# A nanobody against a bacterial short-chain dehydrogenase/reductase

The starting design is a 123-residue nanobody that sits against helices and strands of a bacterial short-chain dehydrogenase/reductase (SDR). Its CDR3 pairs backbone to backbone with a target strand, while CDR1 and the framework meet a neighbouring helix and loop. All structures and effects here are model predictions, untested by experiment.

Target sequence: MTFAVVTGASSGIGYELARQLAEHGYDLLIIAEDEGIEEAAADLRRDGRNQVTAVRADLADRAGVAQAWAAVEATGRDVEVLALNAGRGIGGEFVGGTELADELNVIDVNVTSTVHLAKLALPGMVARGSGRVLFTSSIASMMPGTYQAVYNASKSFVQSFAEAVRAELKDTGVTVTALMPGPTETNFFHRAEMDDTRVGSSPKDDPAQVAEQGIRALLEGREKVNAGSLKTRAQAVASKVMPDSAKAEMHRRMAEPGSGS

Starting sequence: EVQLVESGGGVVQPGGSLRLSCAASGFTEIINRMYWYRQAAGIERELIASITIDLSTEYVDSVKGRFTISRDNSENTMYLQMNSLRAEDTGLYYCTAELVARLPRVSIYLDYWGQGTLVTVSS

A model of the two together, with the target as the first chain:
């Protein structure tokens, strides 16, 4: 049985990535910070087909990341799939509407933990000449994030990082895929305190569809996939030709506190 | 080495009762949750009941009211009291346990499986 590690797997896209990898015959190690990881593990074990290890860890904490990876190493298993999906957002006015600790936490989870885990995982994959890494980016990576400045910047980082690492790993047998979902029906907007915004209150894509498209792209070794509905995919294409100021204004309209009421 | 050993399986007539046991040994961690699965011939395993260390229980609809899961934390043993047995309850019954290793920055939840005990409900 092949082995996969999925971060941010207690709910939403991460849970669906884990569940669908299990359907493809992977044993799992799943990581998340919240108590929901226990329920996710129990649910993933329901069919009795796959071994599922759960690791509850705060990925904003460097020592926590190191100990979570030590748990991966303790399995003695070769990691064939690594899905770096853990992420957090926060919405609000940067100057007076959000707390510094929360903004830095977004960087610690979305950027620092991603780089850290990739740095620990990739040497083994390259030495074996086999491995697939999925980075959960976002269509937000292409947009200045008015009222989500740190979040969108963090996804731009992840997108650029994934592309650079993929290029470096050409000819190694290791592939890198960037999954770029749009707004998806998950707990993300609630946790980001964005339920009162237009994007937070609007219809959203199905996490199962997003994960299905991501896993298909990953198993095919594709560079990236804009995942979700046709509308989301069309929006991603259109945004490539807009100047940054227009993108920032469009984002302001969608994410301004109170815009969905 | 963590071991889960089921016992109490056997042959019983429809309407009868059996009590399954699962004894856990070979660990230093906490047993966070324990489960019973069953597998009929040619079918994938199905979860039927679970119990937490705090004795909270869950059941699938097909066994509610007929089966009772319990555990004795002092003996690290779980039980399944099966009443009003039906032919469709025939199968191999597996005990599983989720153990928790608590480290300074992480908690690790590992699953372990027993070898199963056979229950046959036949007239």
């Amino acid at each position: 049985m092949t082995f996969a590690v999925v971060t941010g797997a207690s709910s939403g896209i991460g849970y669906e990535l884990a569940r669908q990898l299990a359907e493809h015959g992977y044993d799992l190690l799943i990581i998340a910070e919240d108590e929901g990881i226990e329920e996710a593990a129990a649910d993933l074990r329901r069919d009795g087909r796959n071994q599922v290890t759960a690791v509850r860890a705060d990925l904003a904490d460097r020592a926590g990341v190191a100990q979570a990876w030590a748990a991966v190493e303790a399995t003695g298993r070769d990691v064939e799939v690594l899905a770096l999906n853990a992420g957090r957002g926060i919405g609000g006015e940067f100057v007076g509407g959000t707390e510094l600790a929360d903004e830095l936490n977004v960087i610690d989870v979305n950027v620092t933990s991603t780089v850290h885990l990739a740095k620990l995982a990739l040497p083994g994959m390259v030495a074996r000449g086999s491995g697939r890494v999925l980075f959960t980016s976002s269509i937000a990576s292409m947009m200045p994030g008015t009222y989500q400045a740190v979040y969108n910047a963090s996804k731009s980082f992840v997108q650029s990082f994934a592309e650079a690492v993929r290029a470096e790993l050409k000819d190694t047998g290791v592939t890198v895929t960037a999954l770029m979902p749009g707004p998806t029906e998950t707990n993300f907007f609630h946790r980001a305190e964005m339920d009162d915004t237009r994007v937070g209150s609007s219809p959203k894509d199905d996490p199962a569809q997003v994960a299905e498209q991501g896993i298909r792209a990953l198993l095919e070794g594709r560079e990236k996939v804009n995942a979700g509905s046709l509308k989301t995919r069309a929006q991603a294409v259109a945004s490539k030709v807009m100047p940054d100021s227009a993108k920032a204004e469009m984002h302001r309209r969608m994410a301004e506190p109170g815009s969905g009421s | 080495e963590v071991q889960l050993v089921e016992s109490g399986g056997g042959v019983v007539q429809p309407g009868g009762s059996l009590r399954l046991s699962c004894a856990a040994s070979g660990f230093t961690e906490i047993i966070n949750r324990m489960y019973w699965y069953r597998q009929a011939a040619g079918i994938e395993r199905e979860l039927i009941a679970s119990i937490t260390i705090d004795l909270s229980t869950e059941y699938v609809d097909s066994v509610k009211g007929r089966f009772t899961i319990s555990r004795d934390n002092s003996e690290n043993t779980m039980y399944l009291q099966m009443n009003s047995l039906r032919a469709e309850d025939t199968g191999l019954y597996y005990c599983t346990a989720e153990l928790v290793a608590r480290l300074p920055r992480v908690s690790i939840y590992l699953d372990y499986w027993g070898q199963g005990t056979l229950v046959t409900v036949s007239s």

Numbering is sequential along each chain, not an antibody scheme. Residues belong to the binder unless assigned to the target. The parent sequence is the best design so far.

## CDR3 and its surroundings

Design 1 makes the edits I108N and Y109D. Ile108 rests on target Val55 and Ala71, while Tyr109 hydrogen-bonds to target Glu38 and pairs its backbone with target Ala54. Predicted effect on the binder's hold: far looser. The model cannot place this variant reliably. Losing hydrophobic surface and bringing an acid near target Glu38 may both contribute.

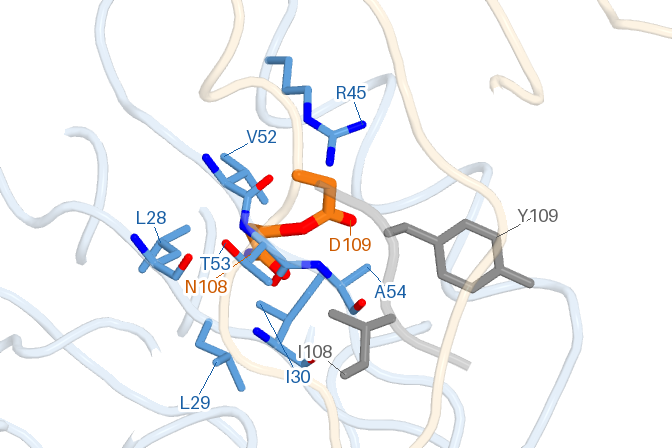
Y109D and I108N, overlaid on the parent's pose near target Arg45, Val52 and Ala54, with old side chains gray, new ones orange and target residues blue. Each close-up shows one of several predicted models, with close polar atoms joined by dashes; the description keeps to bonds found in a majority of the models.

Design 2 combines Y35H, P104M, V106L and Y109A. Tyr35 grazes target Ala42 and Arg45, Pro104 grazes target Gln67, Val106 lies against target Val55, Ala57 and Gln67, and Tyr109 covers target Glu38 and Ala54. If these edits are made, the binder is expected to bind far worse. No dependable pose emerges, so losing the Tyr109 ring is only one possible cause.

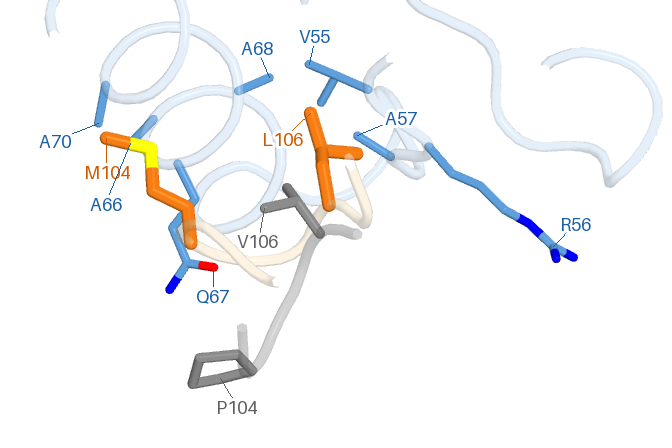
V106L and P104M, overlaid on the parent's pose near target Val55, Ala57 and Gln67.

Design 3 pairs R105T with D111P. Arg105 forms a salt bridge with target Asp61 and lies along target Ala63, Gly64 and Gln67; Asp111 bridges to target Arg45. This variant is predicted to be much less able to bind. Thr105 hydrogen-bonds to target Ala63 and Gln67, but both salt bridges disappear, and Glu98 no longer leans on target Arg45. The lost charge pairs probably outweigh the new bonds.

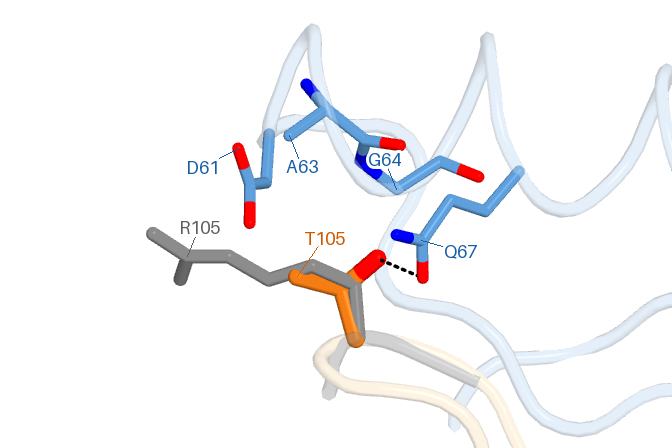
R105T beside target Asp61, Ala63, Gly64 and Gln67.

Design 4 introduces R105N and S107M. Arg105 again starts paired with target Asp61, and Ser107 shares a backbone hydrogen bond with target Arg56. Engineered into the parent sequence, these edits greatly loosen predicted binding. The pose is too uncertain to show why.

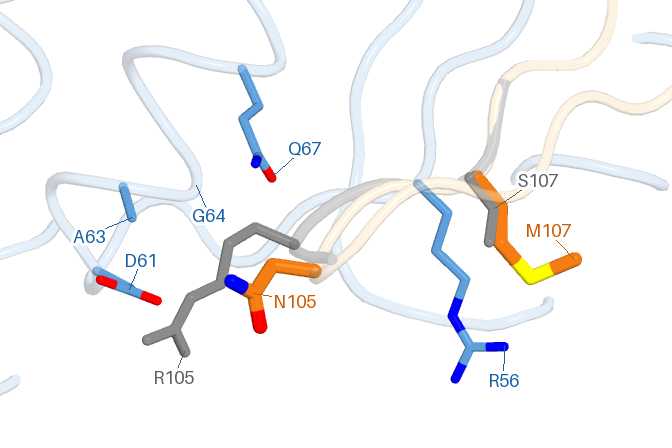
R105N and S107M with target Arg56, Asp61 and Gln67.

Design 5 makes the edits R105T and Y109F, at side chains that bond to target Asp61 and Glu38, respectively. Computed effect on the hold: far looser. Thr105 bonds to target Gln67 without replacing the salt bridge. Phe109 retains the packing and backbone bonds but lacks the hydroxyl that reaches target Glu38. This parent sequence appears to depend on one or both lost contacts.

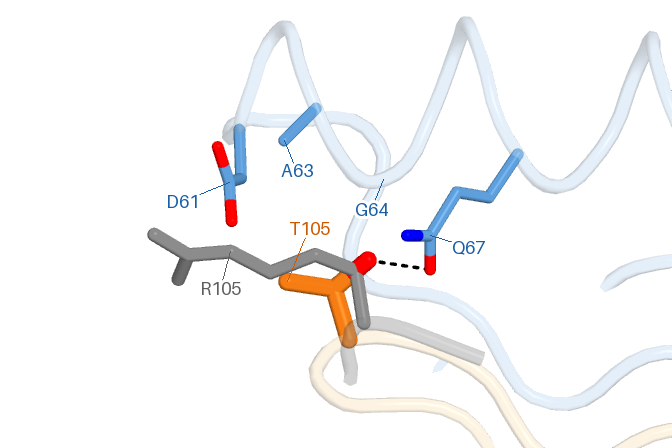
R105T near target Asp61, Ala63 and Gln67.

Design 6 carries N32Y and R105Y. Asn32 only brushes target Glu38, while Arg105 pairs with target Asp61. With both tyrosines in place, the binder is predicted to bind far worse. Its placement is unreliable, leaving added bulk and lost charge as conjectures.

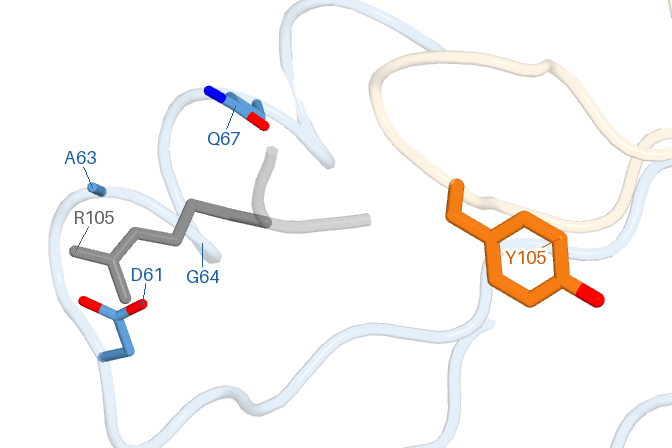
R105Y, overlaid on the parent's pose near target Asp61 and Gln67.

Design 7 tries P104N and Y109N. Pro104 lightly meets target Gln67, and the Tyr109 ring lies on target Glu38 and Ala54. The variant is expected to be far less able to bind. No trustworthy pose results, as with aspartate or alanine at 109. This suggests the ring matters, although each removal comes with other edits.

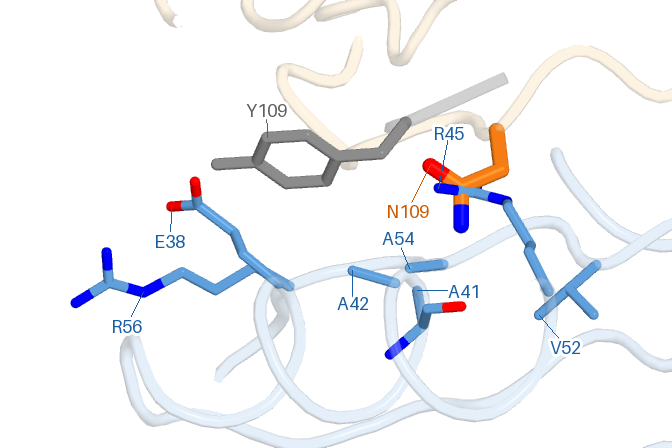
Y109N, overlaid on the parent's pose among target Glu38, Arg45 and Ala54.

## Around target Arg45

Design 8 combines P104G and D111A. Pro104 skims target Gln67, and Asp111 forms a salt bridge with target Arg45. Built into the parent sequence, the edits tighten predicted binding, and both are carried forward.

Gly104 remains peripheral. Ala111 still touches target Arg45 and gains a backbone hydrogen bond to target Gln51. Elsewhere, Tyr35 bonds to target Arg45, Leu47 pairs its backbone with target Arg46, and Leu103 meets target Ala70. A more flexible loop, a smaller residue at 111, or both may let the binder settle in, while Glu98 still supplies a countercharge for target Arg45.

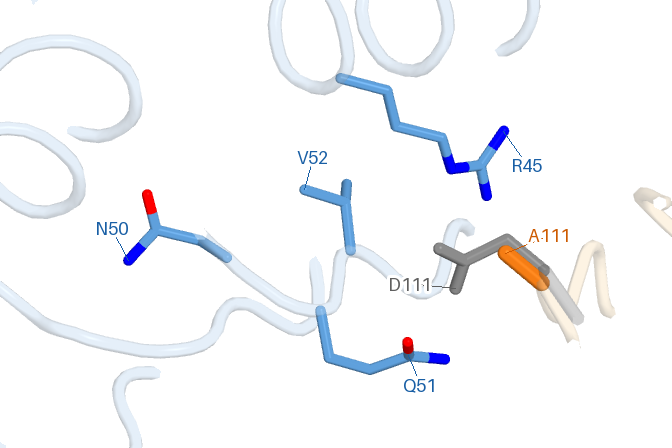
D111A beside target Arg45, Gln51 and Val52.

Design 9 makes the edits Y35D and E98Y. Both original residues hold target Arg45, Tyr35 by a hydrogen bond and Glu98 by a salt bridge. Predicted effect on the hold: far looser. Asp35 finds no lasting contact, and Tyr98 touches the arginine without balancing its charge. Arg33, Tyr37 and Leu47 also lose bonds to the same target helix, suggesting that this cluster positions a wider surface.

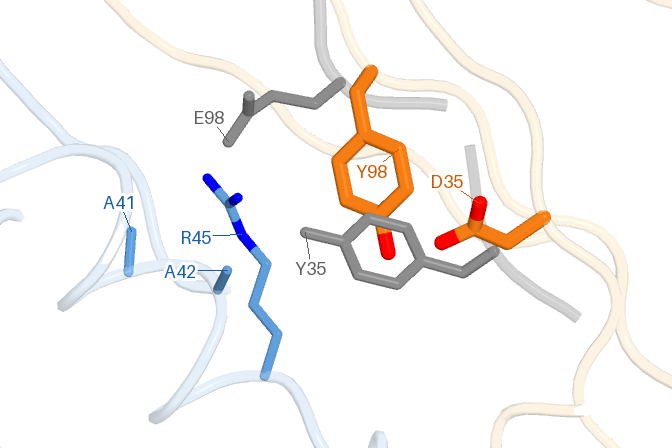
E98Y and Y35D with target Ala41, Ala42 and Arg45.

## The paired strand and its flanking helices

Design 10 introduces I53R and S107I. Ile53 has no stable target contact, and Ser107 pairs its backbone with target Arg56. If these edits are made, the binder is predicted to bind better, so both join the parent sequence. Arg53 has no steady partner either, and Ile107 keeps the backbone bond. Asn32 gains a hydrogen bond to target Glu38, while Leu110 eases off target Thr53. Isoleucine's preference for strand conformations may help, but the contacts give no clear explanation.

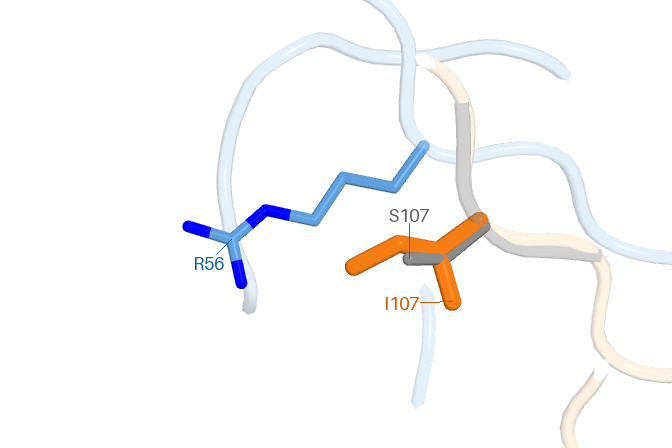
S107I beside target Arg56.

Design 11 carries V100K, V106I, I108V and L110T. Val100 has no regular partner, Val106 sits among target Val55, Ala57, Gly64 and Gln67, Ile108 meets target Val55 and Ala71, and Leu110 grazes target Thr53. This variant is predicted to be better able to bind, and becomes the parent sequence.

Lys100 forms a salt bridge with target Glu38, and the larger Ile106 extends to target Ala68. Val108 keeps only target Val55, and Thr110 stays marginal. The new charge pair and fuller packing at 106 are plausible contributors, though neither is isolated.

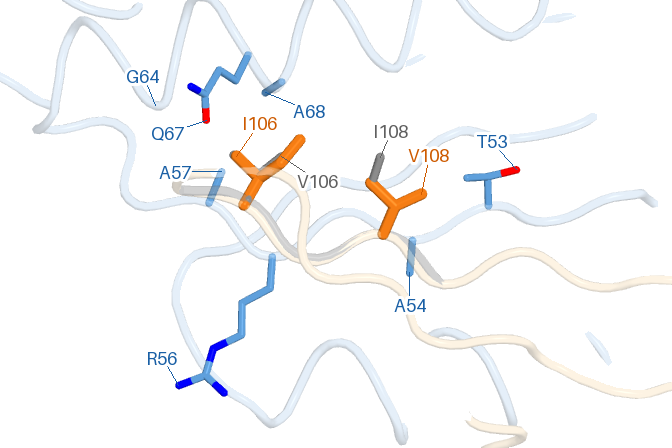
V106I and I108V near target Ala54, Ala57, Gln67 and Ala68.

Design 12 combines L99I, R105T, Y109F and A111P. Leu99 has no lasting contact, Arg105 and Tyr109 bond to target Asp61 and Glu38, and Ala111 meets target Arg45 and Gln51. Engineered into the parent sequence, the edits roughly preserve predicted binding and are not kept. The bonds from 105, 109 and 111 to target Asp61, Glu38 and Gln51 go. Perhaps in compensation, Thr105 bonds to target Gln67 and Pro111 rests on target Val52 and Thr53.

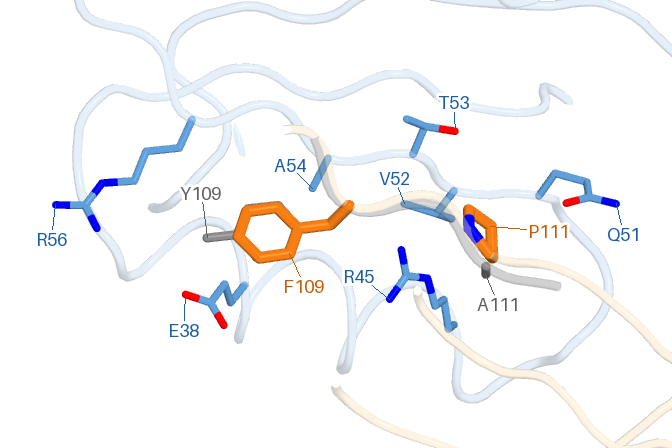
Y109F and A111P with target Glu38, Val52, Thr53 and Ala54.

## Polar contacts across the site

Design 13 makes the edits N32H, E58Q, L103R and A111Q. Asn32 bonds to target Glu38, Glu58 bridges to target Arg46 while lying near the like-charged target Glu39, Leu103 brushes target Gln67, and the Ala111 backbone bonds to target Gln51. Modelled effect on the hold: looser. Gln111 gains a hydrogen bond to target Arg45, which apparently cannot offset the bonds lost at 32, 58 and 111.

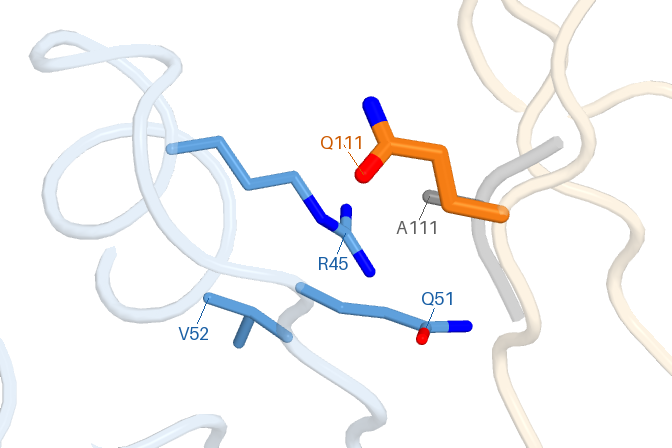
A111Q beside target Arg45, Gln51 and Val52.

Design 14 applies R105T and Y109F to the current parent sequence, where Arg105 and Tyr109 still bond to target Asp61 and Glu38. With these edits, the binder is expected to bind about equally well, and the parent sequence stays. Both bonds vanish, as in design 5, while Thr105 bonds to target Gln67 and Phe109 keeps its packing. Contacts acquired since then, including those from Asn32 and Lys100 to target Glu38, may cushion a previously costly loss.

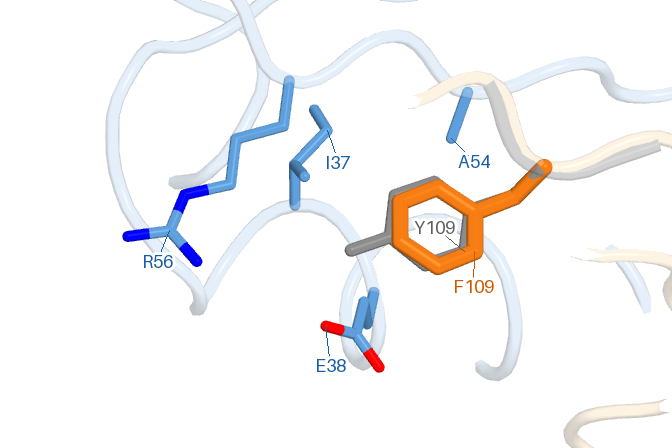
Y109F near target Ile37, Glu38, Ala54 and Arg56.

Design 15 pairs R33I with R105E. Arg33 bridges to target Glu39 and touches target Ala42; Arg105 bridges to target Asp61. The variant is predicted to be far less able to bind. Both salt bridges disappear, Glu105 keeps only target Gln67, and Tyr35 releases target Arg45. Removing positive charges and adding an acid near an acidic patch likely suits this surface poorly.

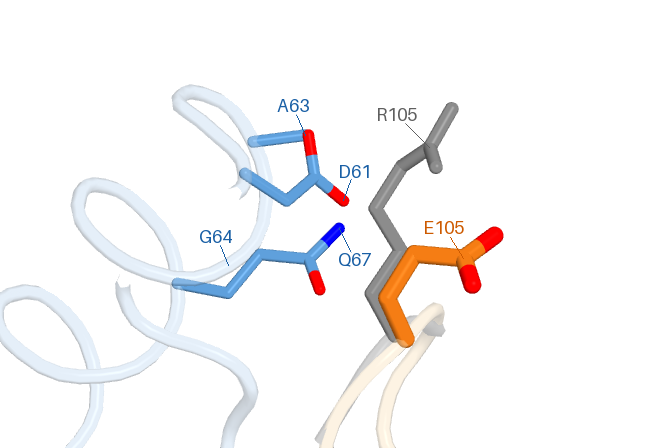
R105E near target Asp61, Gly64 and Gln67.

## The whole interface

The best design overall is design 11, which carries I53R, V100K, P104G, V106I, S107I, I108V, L110T and D111A. Its interface is confidently modelled, and it is predicted to bind far better than the start.

Final sequence: EVQLVESGGGVVQPGGSLRLSCAASGFTEIINRMYWYRQAAGIERELIASITRDLSTEYVDSVKGRFTISRDNSENTMYLQMNSLRAEDTGLYYCTAELKARLGRIIVYTAYWGQGTLVTVSS

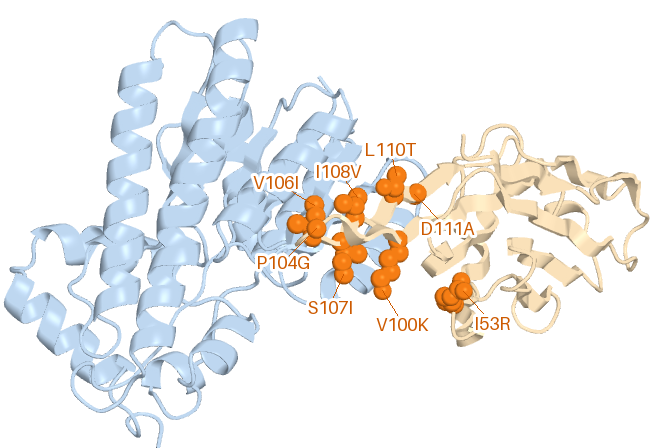
The final complex, with the target pale blue, the binder pale orange and side chains that differ from the start as orange spheres.

The predictions favor a CDR3 whose backbone at 107 and 109 pairs with target Arg56 and Ala54, with branched hydrophobic residues at 106 to 108 and an aromatic ring at 109. Glycine at 104 together with alanine at 111 suits this arrangement. Around target Arg45, they favor Tyr35, Tyr37 and an acid at 98. Positive side chains at 33, 100 and 105 match target Glu39, Glu38 and Asp61, while Glu44 and Glu58 match target Arg49 and Arg46.

Because the edits come in groups, these preferences are inferences. Thr105 and Phe109 are tolerated together only in the more developed interface. The predictions argue against small or acidic replacements for the ring at 109, replacing Tyr35 and Glu98 together, and removing Arg33 while reversing the charge at 105.